Reshaping a minibinder against a Peniophora malate dehydrogenase

The surface covered by this binder lay on malate dehydrogenase from an unclassified Peniophora, where helices, strands and loops came together in a patch of hydrophobic side chains mixed with charged and polar ones. The binder, an 80-residue miniprotein, met that patch mainly with its first helix. All structures and outcomes described here were computed, and none came from a binding experiment.

Target sequence: MFFWSALSLVTALASSSALAAPSSRGPSFKPLTQITGCDIPSSVLQDLLPANQTALVAPSSAPNFLALGVGVQNYTCSSTGTFTHLRHNNIGAVAELFDISCLVGKPDFDSLQTKAFEEWSASPQTAQELIDAIGKRPIILGQHFFIANPAGSGANVPKFDFTSGRLAGDAQAFVVASKVGDILAPTGADDVDWLELNQTSGALASQVFRVATVAGTDGAACTAGETASAKYVAKYFFY

Starting binder sequence: DDDDSDVMVFIKYLLARAPLKKAFKEGGNDVDIDELDEEFDEDSDDDDVEAFIKKYNLSPEQAVILRAHLANLARYQRRQ

In silico complex, binder last:
Amino acid sequence: MFFWSALSLVTALASSSALAAPSSRGPSFKPLTQITGCDIPSSVLQDLLPANQTALVAPSSAPNFLALGVGVQNYTCSSTGTFTHLRHNNIGAVAELFDISCLVGKPDFDSLQTKAFEEWSASPQTAQELIDAIGKRPIILGQHFFIANPAGSGANVPKFDFTSGRLAGDAQAFVVASKVGDILAPTGADDVDWLELNQTSGALASQVFRVATVAGTDGAACTAGETASAKYVAKYFFY
Amino acid sequence: DDDDSDVMVFIKYLLARAPLKKAFKEGGNDVDIDELDEEFDEDSDDDDVEAFIKKYNLSPEQAVILRAHLANLARYQRRQ
């Protein structure tokens, strides 16, 4: 029976907090509010989902993680000169995943996705440039992107990867998933669909939900073979 | 803004890092944002910011981006 290296890692991280000596020269610090790793009530997703629909079904258990995804939806132009706004066959989404579990119950939780999109939409950066500029931070759970279909053919599939973020050191802290349900965003056609995804591999989560979406659609006229990126924000629940 | 939660303030600070880095790179300065943030604390004033602008010969556009970043940084530092 081994209560493994996680306890040792926690004490090592606690020792790292001694490097806060420079903070003694600034203004008086208030006690820090917990900003990452808060418990998430089992009711949060259910309360967000529209009544009178059955395509997305909130689990009865509490989610393990709640993230704000900030990034892009990537498109290729169809031969008819229109983009699909759902998802790319080969490029898919790219997003940074912020831990927002400690915003549950706070006044700005419901407006968070809109406020974050206002900041993100004004940025000239690509999603990868954003990810690189932020770097590793305790609030960053990981990234969302698409990978080649493990079957060797077919459309790229979504992956959520915490192995370079919060759960560094756990090589199984990712999930590859497939869509099992979708609904139109209640906020209108400019916002990408809300999704239920089920695990196909990885150990991070058995289910992932994308909800509270802002933007990410692209309907502009284009030339076949062109690519485009549409900035979006969403909440992601991991069970 | 002033009614943002601690987490929202931190998210805004992190989102603002990429535009700042790009603005400085385009102006010929490859700024290390962590080093820049260490030079400014809650006690820094407008004279300190103006001295930085002059020292690095920042354009008016770069100065606007810098001041926006420092406002976010100050809000973040108060929440630490």

Each variant was made from the best design so far, called the incumbent, and compared with it. Every swap was in the binder.

The first variant combined Leu14 to Ala with Asp43 to Glu. Leu14, in the first helix, had rested against the target's Phe98, Ile134 and Arg137, while Asp43 sat in a loop with no lasting target contact. The predicted grip on the target tightened, and this variant became the incumbent. Ala14 touched only Ile134, and Glu43 stayed free of the target. The binder shifted, bringing its Phe10 against the target's Phe98 and Arg137 and its Asp6 against Ile35, while its Asp4 lost a salt bridge to the target's Lys115. A smaller residue at position 14 may have let the helix settle better, although neither swap was tried alone.

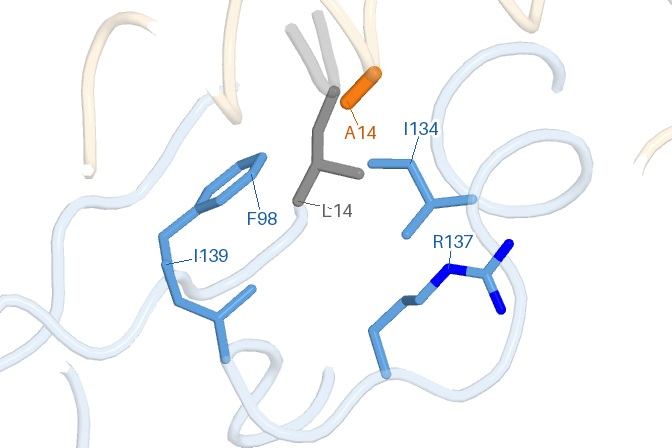
Leu14 to Ala, with the old side chain in gray, the new one in orange, and the target's Phe98, Ile134, Arg137 and Ile139 in blue. These views use one predicted model apiece and draw its polar contacts as dashes; the text counts only contacts that most of the models share.

The next variant paired Lys21 to Arg with Gln80 to Tyr. Lys21, in the first helix, had hydrogen-bonded to the backbone of the target's Asp132 and leaned on Ala133. Gln80, the binder's last residue, had only grazed the target's Phe29 and Leu32. If tested, the pair would be expected to come out behind the incumbent, so it was dropped. Tyr80 reached the target's Ile35 and Ile139, but Arg21 lost the hydrogen bond and scarcely met Ala133. That loss may have outweighed the new aromatic packing, though either swap could have been responsible.

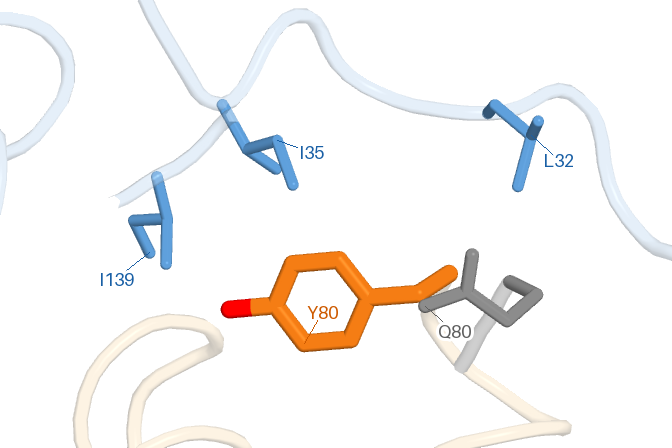
Gln80 to Tyr, shown with the target's Leu32, Ile35 and Ile139.

Lys12 to Glu reversed the charge of a first-helix residue that had lain against the target's Glu119 and formed a salt bridge with it. The computed verdict on binding was much worse, and Lys12 stayed. The binder could no longer be placed reliably on the target, so there were no new contacts to interpret. The likely cause was that an attraction between opposite charges had become a repulsion between carboxylates.

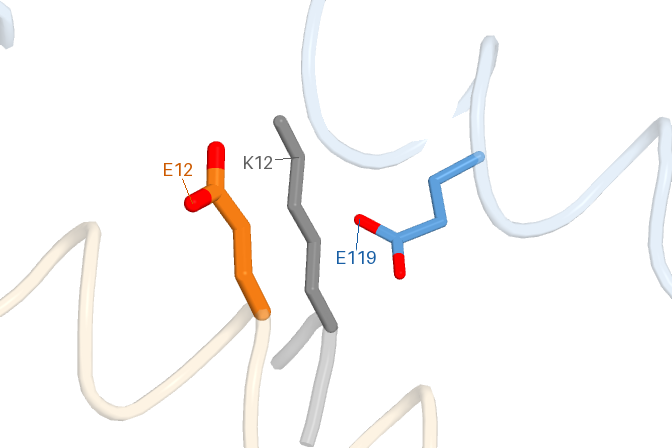
Lys12 to Glu, shown with the target's Glu119.

Ala18 to Ser added a hydroxyl to a small first-helix side chain that had sat against the target's Gln125. The swap was predicted to make binding weaker and was not kept. Ser18 still met Gln125, but the binder moved, and the backbone of its Leu15 formed a hydrogen bond to that same glutamine. Serine favors helices less than alanine does, and its hydroxyl is costly to withdraw from water, so either effect might have outweighed the new bond.

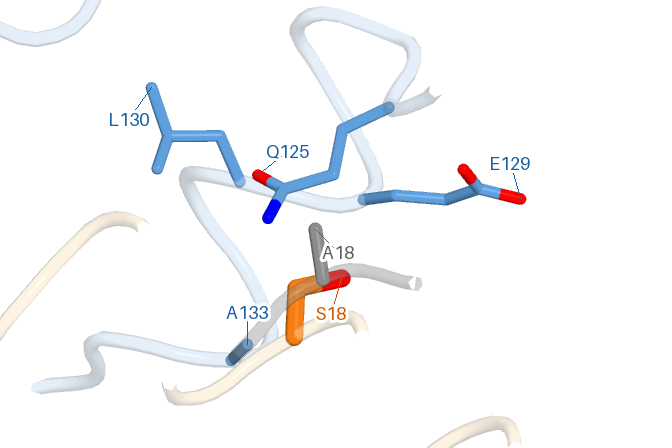
Ala18 to Ser, shown with the target's Gln125, Glu129, Leu130 and Ala133.

Val7 to Asn put a polar amide near the start of the first helix, where valine had packed against the target's Leu103. Predicted affinity turned out far lower, and the incumbent stood. Asn7 kept the Leu103 contact and hydrogen-bonded to the backbone of the target's Ile35 and Asp99 as the binder changed position. An amide gives up bonds to water when it enters an interface, and in these greasy surroundings its new bonds probably failed to repay that cost.

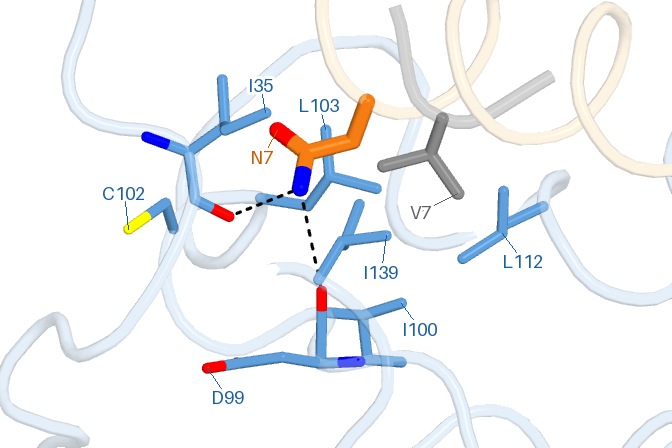
Val7 to Asn, with target residues including Ile35, Asp99, Ile100 and Leu103.

Lys21 to Met removed the charge from the residue that had bonded to the backbone of the target's Asp132 and touched Ala133. Benchmarked against the incumbent, this variant ranked higher for predicted binding and took its place. Met21 gave up the hydrogen bond but stayed against Ala133, and the binder's Arg17 now packed there too. Methionine resembles the hydrocarbon stem of lysine without the charged tip, which suggested that nonpolar contact mattered more here than the bond. The earlier Arg21, which had largely lost that contact, fitted this reading.

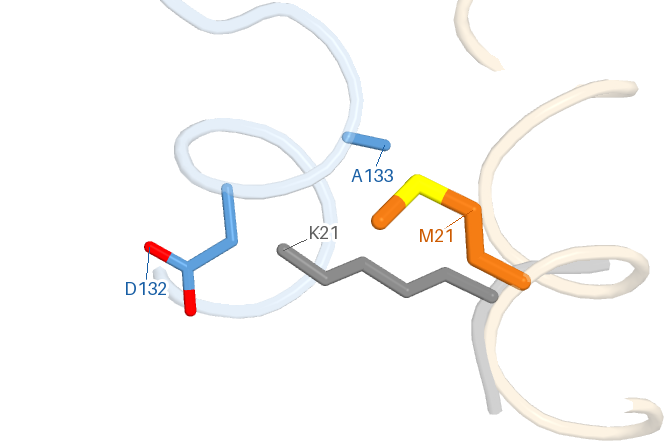
Lys21 to Met, shown with the target's Asp132 and Ala133.

Phe10 to Trp enlarged a first-helix ring that had nestled among the target's Phe98, Ile134, Arg137 and Ile139. The modelled grip loosened, so Phe10 was retained. Trp10 held on to Ile134, Arg137 and Ile139 but lost Phe98, and the binder shifted, with its Val7 meeting Phe98 instead. The larger indole probably could not sit where the phenyl ring had, and the contacts gained elsewhere along the helix did not appear to compensate.

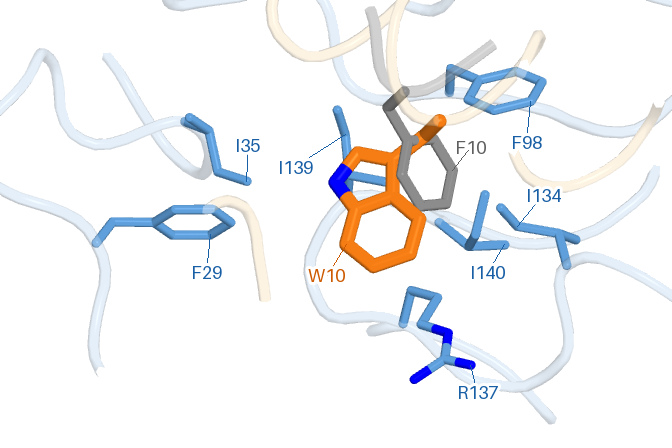
Phe10 to Trp, with target residues including Phe98, Ile134, Arg137 and Ile139.

Ala18 to Asn placed a larger polar group where alanine's methyl had met the target's Gln125. In a test, this variant would be expected to finish far behind the incumbent, and it was set aside. Asn18 still touched Gln125, but the binder moved, and its Ser5, Arg17 and Pro19 lost their packing on the target's Asp108, Ala133 and Gln125, respectively. The extra bulk seemed to have disturbed the seating of the whole helix, perhaps compounded by asparagine's low preference for helices.

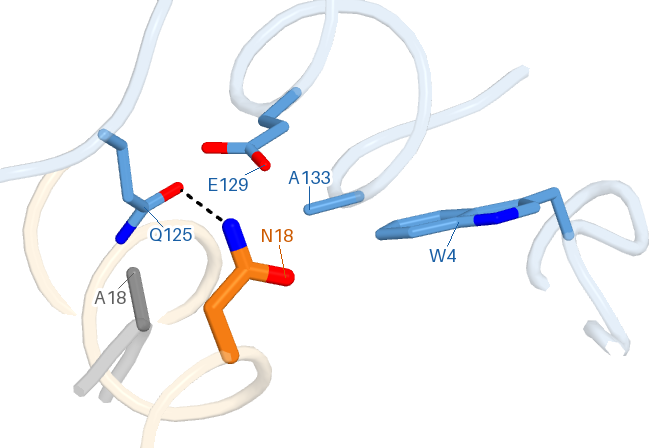
Ala18 to Asn, shown with the target's Trp4, Gln125, Glu129 and Ala133.

Arg79 to Lys and Gln80 to Leu together altered the binder's tail. Arg79, in the fourth helix, had brushed the target's Leu32, and Gln80 had brushed Phe29, Lys30 and Leu32. The predicted verdict was that binding worsened, and neither swap was carried forward. The new residues found no stable hold on the target. The binder shifted, and its Ser5 and Lys22 lost packing on the target's Asp108 and Glu129, respectively. Such faint original contacts did not readily explain the result.

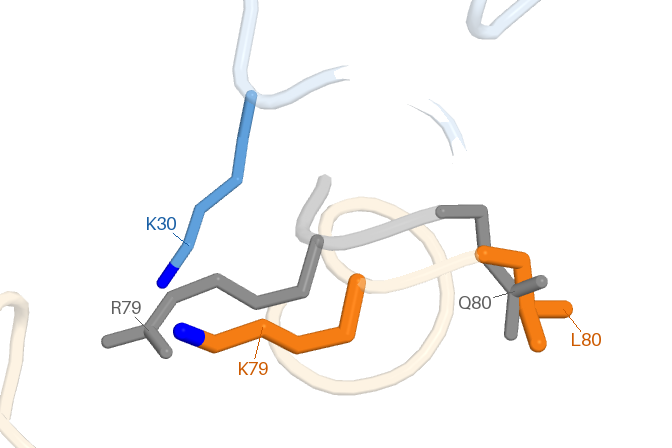
Arg79 to Lys and Gln80 to Leu, with the old binder laid onto the new pose and the target's Lys30 drawn.

Asp37 to Glu lengthened an acidic side chain in the second helix that had made no persistent contact with the target. Adding this swap was predicted to make binding tighter, and the variant became the incumbent. Glu37 did not engage the target either, and a salt bridge between the binder's Asp34 and the target's Arg137 disappeared. The contacts did not account for the gain. Glutamate generally suits helices better than aspartate, so a steadier binder fold was one possibility.

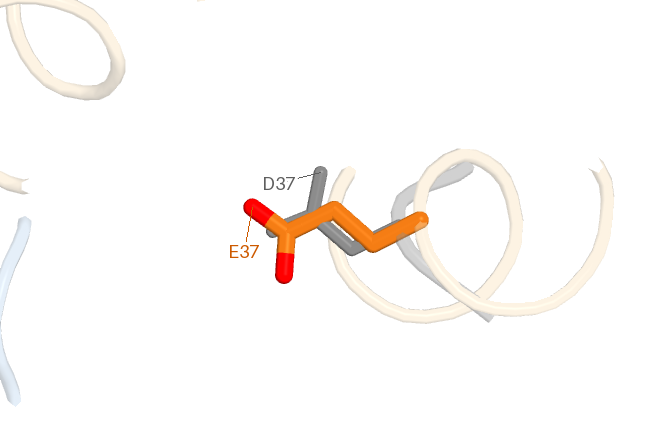
Asp37 to Glu, with the old binder laid onto the new pose and no target residue near enough to draw.

Pro19 to Ala changed a first-helix residue that had rested on the target's Gln125. Computed affinity turned out higher, and the swap joined the incumbent. Ala19 itself only skimmed Gln125, but the binder's Met8 gained contact with the target's Glu119, and its Leu15 with Ser123. Proline lacks the backbone hydrogen needed for regular helical bonding, so replacing it may have let the helix lie more evenly along the target.

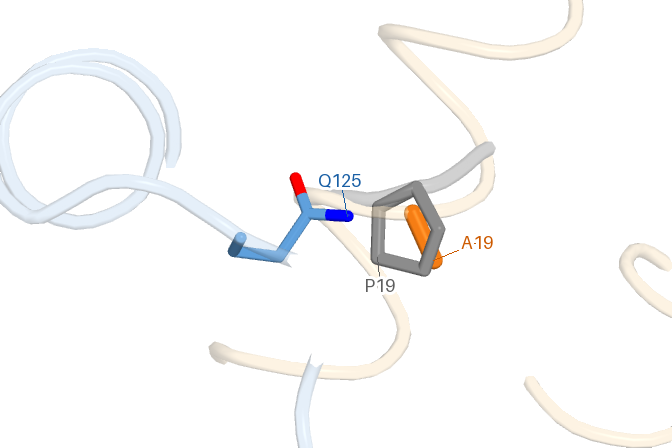
Pro19 to Ala, shown with the target's Gln125.

Ala18 to Phe brought a large hydrophobic ring to the position that had touched the target's Gln125. Set against the incumbent, the variant ranked far lower for predicted binding and was discarded. Phe18 reached the target's Gln125, Glu129 and Ala133, but the binder's Leu15, Arg17 and Lys22 lost their packing on Leu130, Ala133 and Glu129, respectively. The ring probably acted as a wedge, gaining contacts at its neighbors' expense. Taken with serine and asparagine, it pointed to a position that needed to be both small and nonpolar.

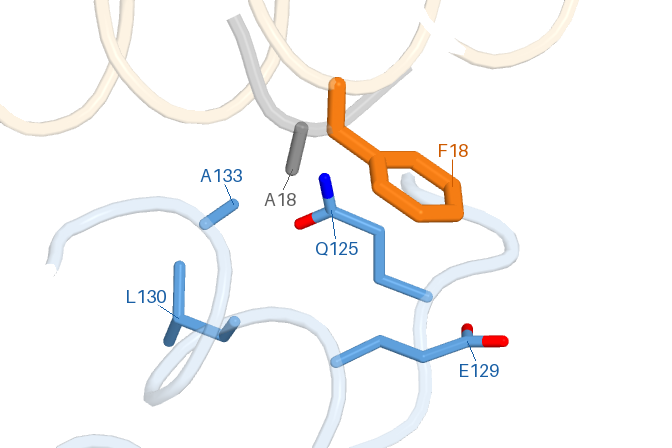
Ala18 to Phe, shown with the target's Gln125, Glu129, Leu130 and Ala133.

Phe10 to Met substituted a flexible chain for the ring that had contacted the target's Phe98, Ile134, Arg137 and Ile139. The predicted grip slackened, and the incumbent remained. Met10 kept Phe98, Arg137 and Ile139 but no longer reached Ile134. Since tryptophan and methionine had each lost a different part of this pocket, hydrophobicity alone seemed insufficient, and the size and flat shape of phenylalanine probably mattered as well.

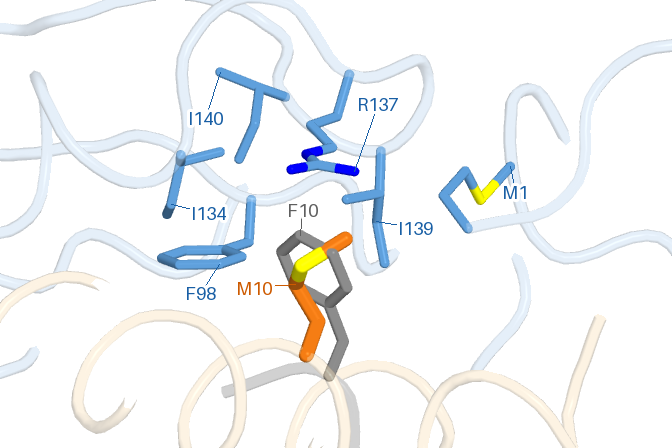
Phe10 to Met, with target residues including Phe98, Ile134, Arg137 and Ile139.

Arg17 to Asn shortened a first-helix residue that had lain against the target's Ala133 and hydrogen-bonded to its backbone, while sitting near the like charge of the target's Arg137. If tested, this variant would be expected to trail the incumbent by a wide margin, so Arg17 stayed. Asn17 made only glancing contact with Ala133, and the bond was gone. Arginine's reach was apparently worth more than any relief from charge repulsion.

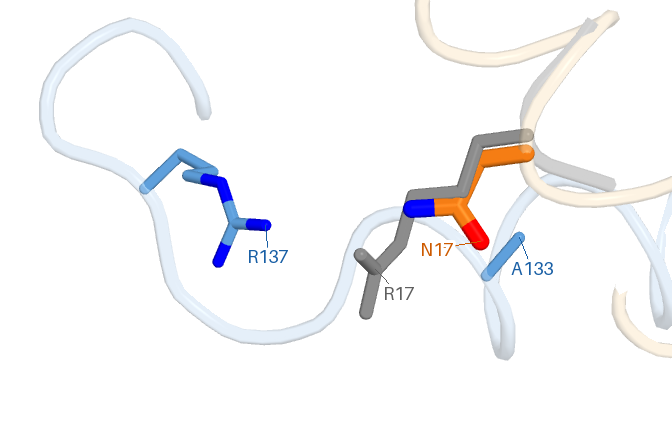
Arg17 to Asn, shown with the target's Ala133 and Arg137.

Gln80 to Leu was then made alone, at a chain end that had no settled target contact in this incumbent. The computed verdict was that binding held about steady, and the swap was not adopted. Leu80 merely grazed the target's Met1, probably burying too little surface to matter. This hinted that Arg79 to Lys had been the costly part of the earlier pair, although the incumbent had changed in between.

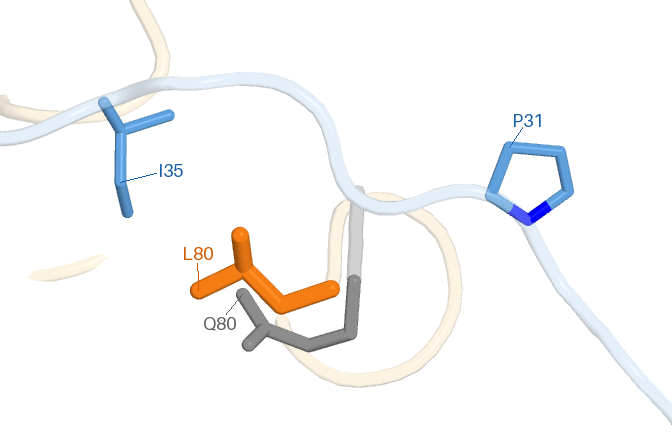
Gln80 to Leu, shown with the target's Pro31 and Ile35.

Tyr13 to Phe removed the hydroxyl from a first-helix residue that had hydrogen-bonded to the target's Arg137. The swap was predicted to weaken binding and was left out. Phe13 lay against Arg137 but could not form the bond. Because the two side chains differ only by that hydroxyl, the comparison suggested that the polar link was more useful here than ring contact alone.

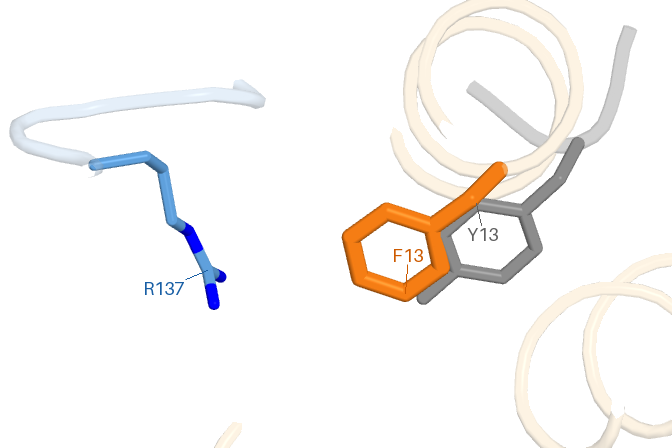
Tyr13 to Phe, shown with the target's Arg137.

Arg17 to Gln put a neutral, medium-length side chain in place of the arginine that had packed against the target's Ala133 and bonded to its backbone. Modelled affinity came out lower, and the incumbent was kept. Gln17 left Ala133 and hydrogen-bonded to the target's Arg137, while the binder's Tyr13 lost its own bond to that residue. The setback was smaller than with asparagine, but both swaps implied that the hold on Ala133 was what made arginine valuable.

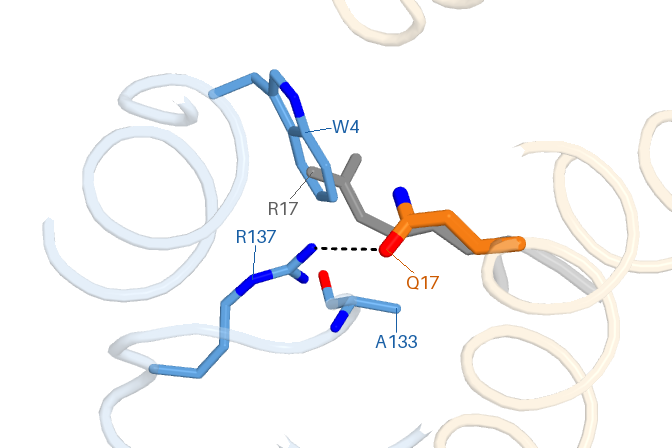
Arg17 to Gln, shown with the target's Trp4, Ala133 and Arg137.

The best design overall carried Leu14 to Ala, Pro19 to Ala, Lys21 to Met, Asp37 to Glu and Asp43 to Glu. It ranked far above the starting binder for predicted binding, and its interface was modelled with confidence.

Final binder sequence: DDDDSDVMVFIKYALARAALMKAFKEGGNDVDIDELEEEFDEESDDDDVEAFIKKYNLSPEQAVILRAHLANLARYQRRQ

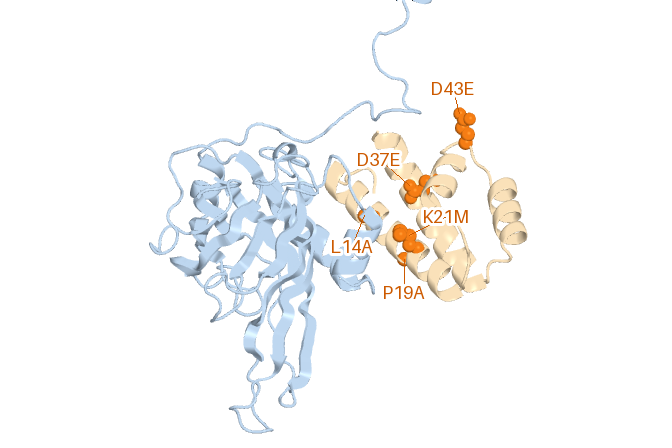
The whole final complex, with the target in pale blue, the binder in pale orange and the side chains that differ from the start as orange spheres.

The predictions favored a binder that laid a regular helix, hydrophobic face down, across this target. They preferred nonpolar Val7 against the target's Ile100 and Leu103, and phenylalanine at position 10 among the target's Phe98, Ile134, Arg137 and Ile139. The binder's Met8, Ile11 and Leu15 completed that face, though they were never varied. Alanine was preferred at positions 18 and 19 beside the target's Gln125, and methionine at 21 against its Ala133. Alanine at 14 was also favored, but only as part of a paired swap.

Around that face, the predictions favored Lys12 opposite the target's Glu119, the Tyr13 hydroxyl toward its Arg137, and long Arg17 reaching its Ala133 backbone, with glutamate at position 37 away from the interface. They disfavored an acid at 12, a polar amide at 7, a bulkier or more flexible residue at 10, shorter amides at 17, and every side chain larger than alanine tried at 18. A new hydrogen bond or extra packing was no guarantee of better predicted binding, particularly when it buried a polar group or displaced neighboring contacts.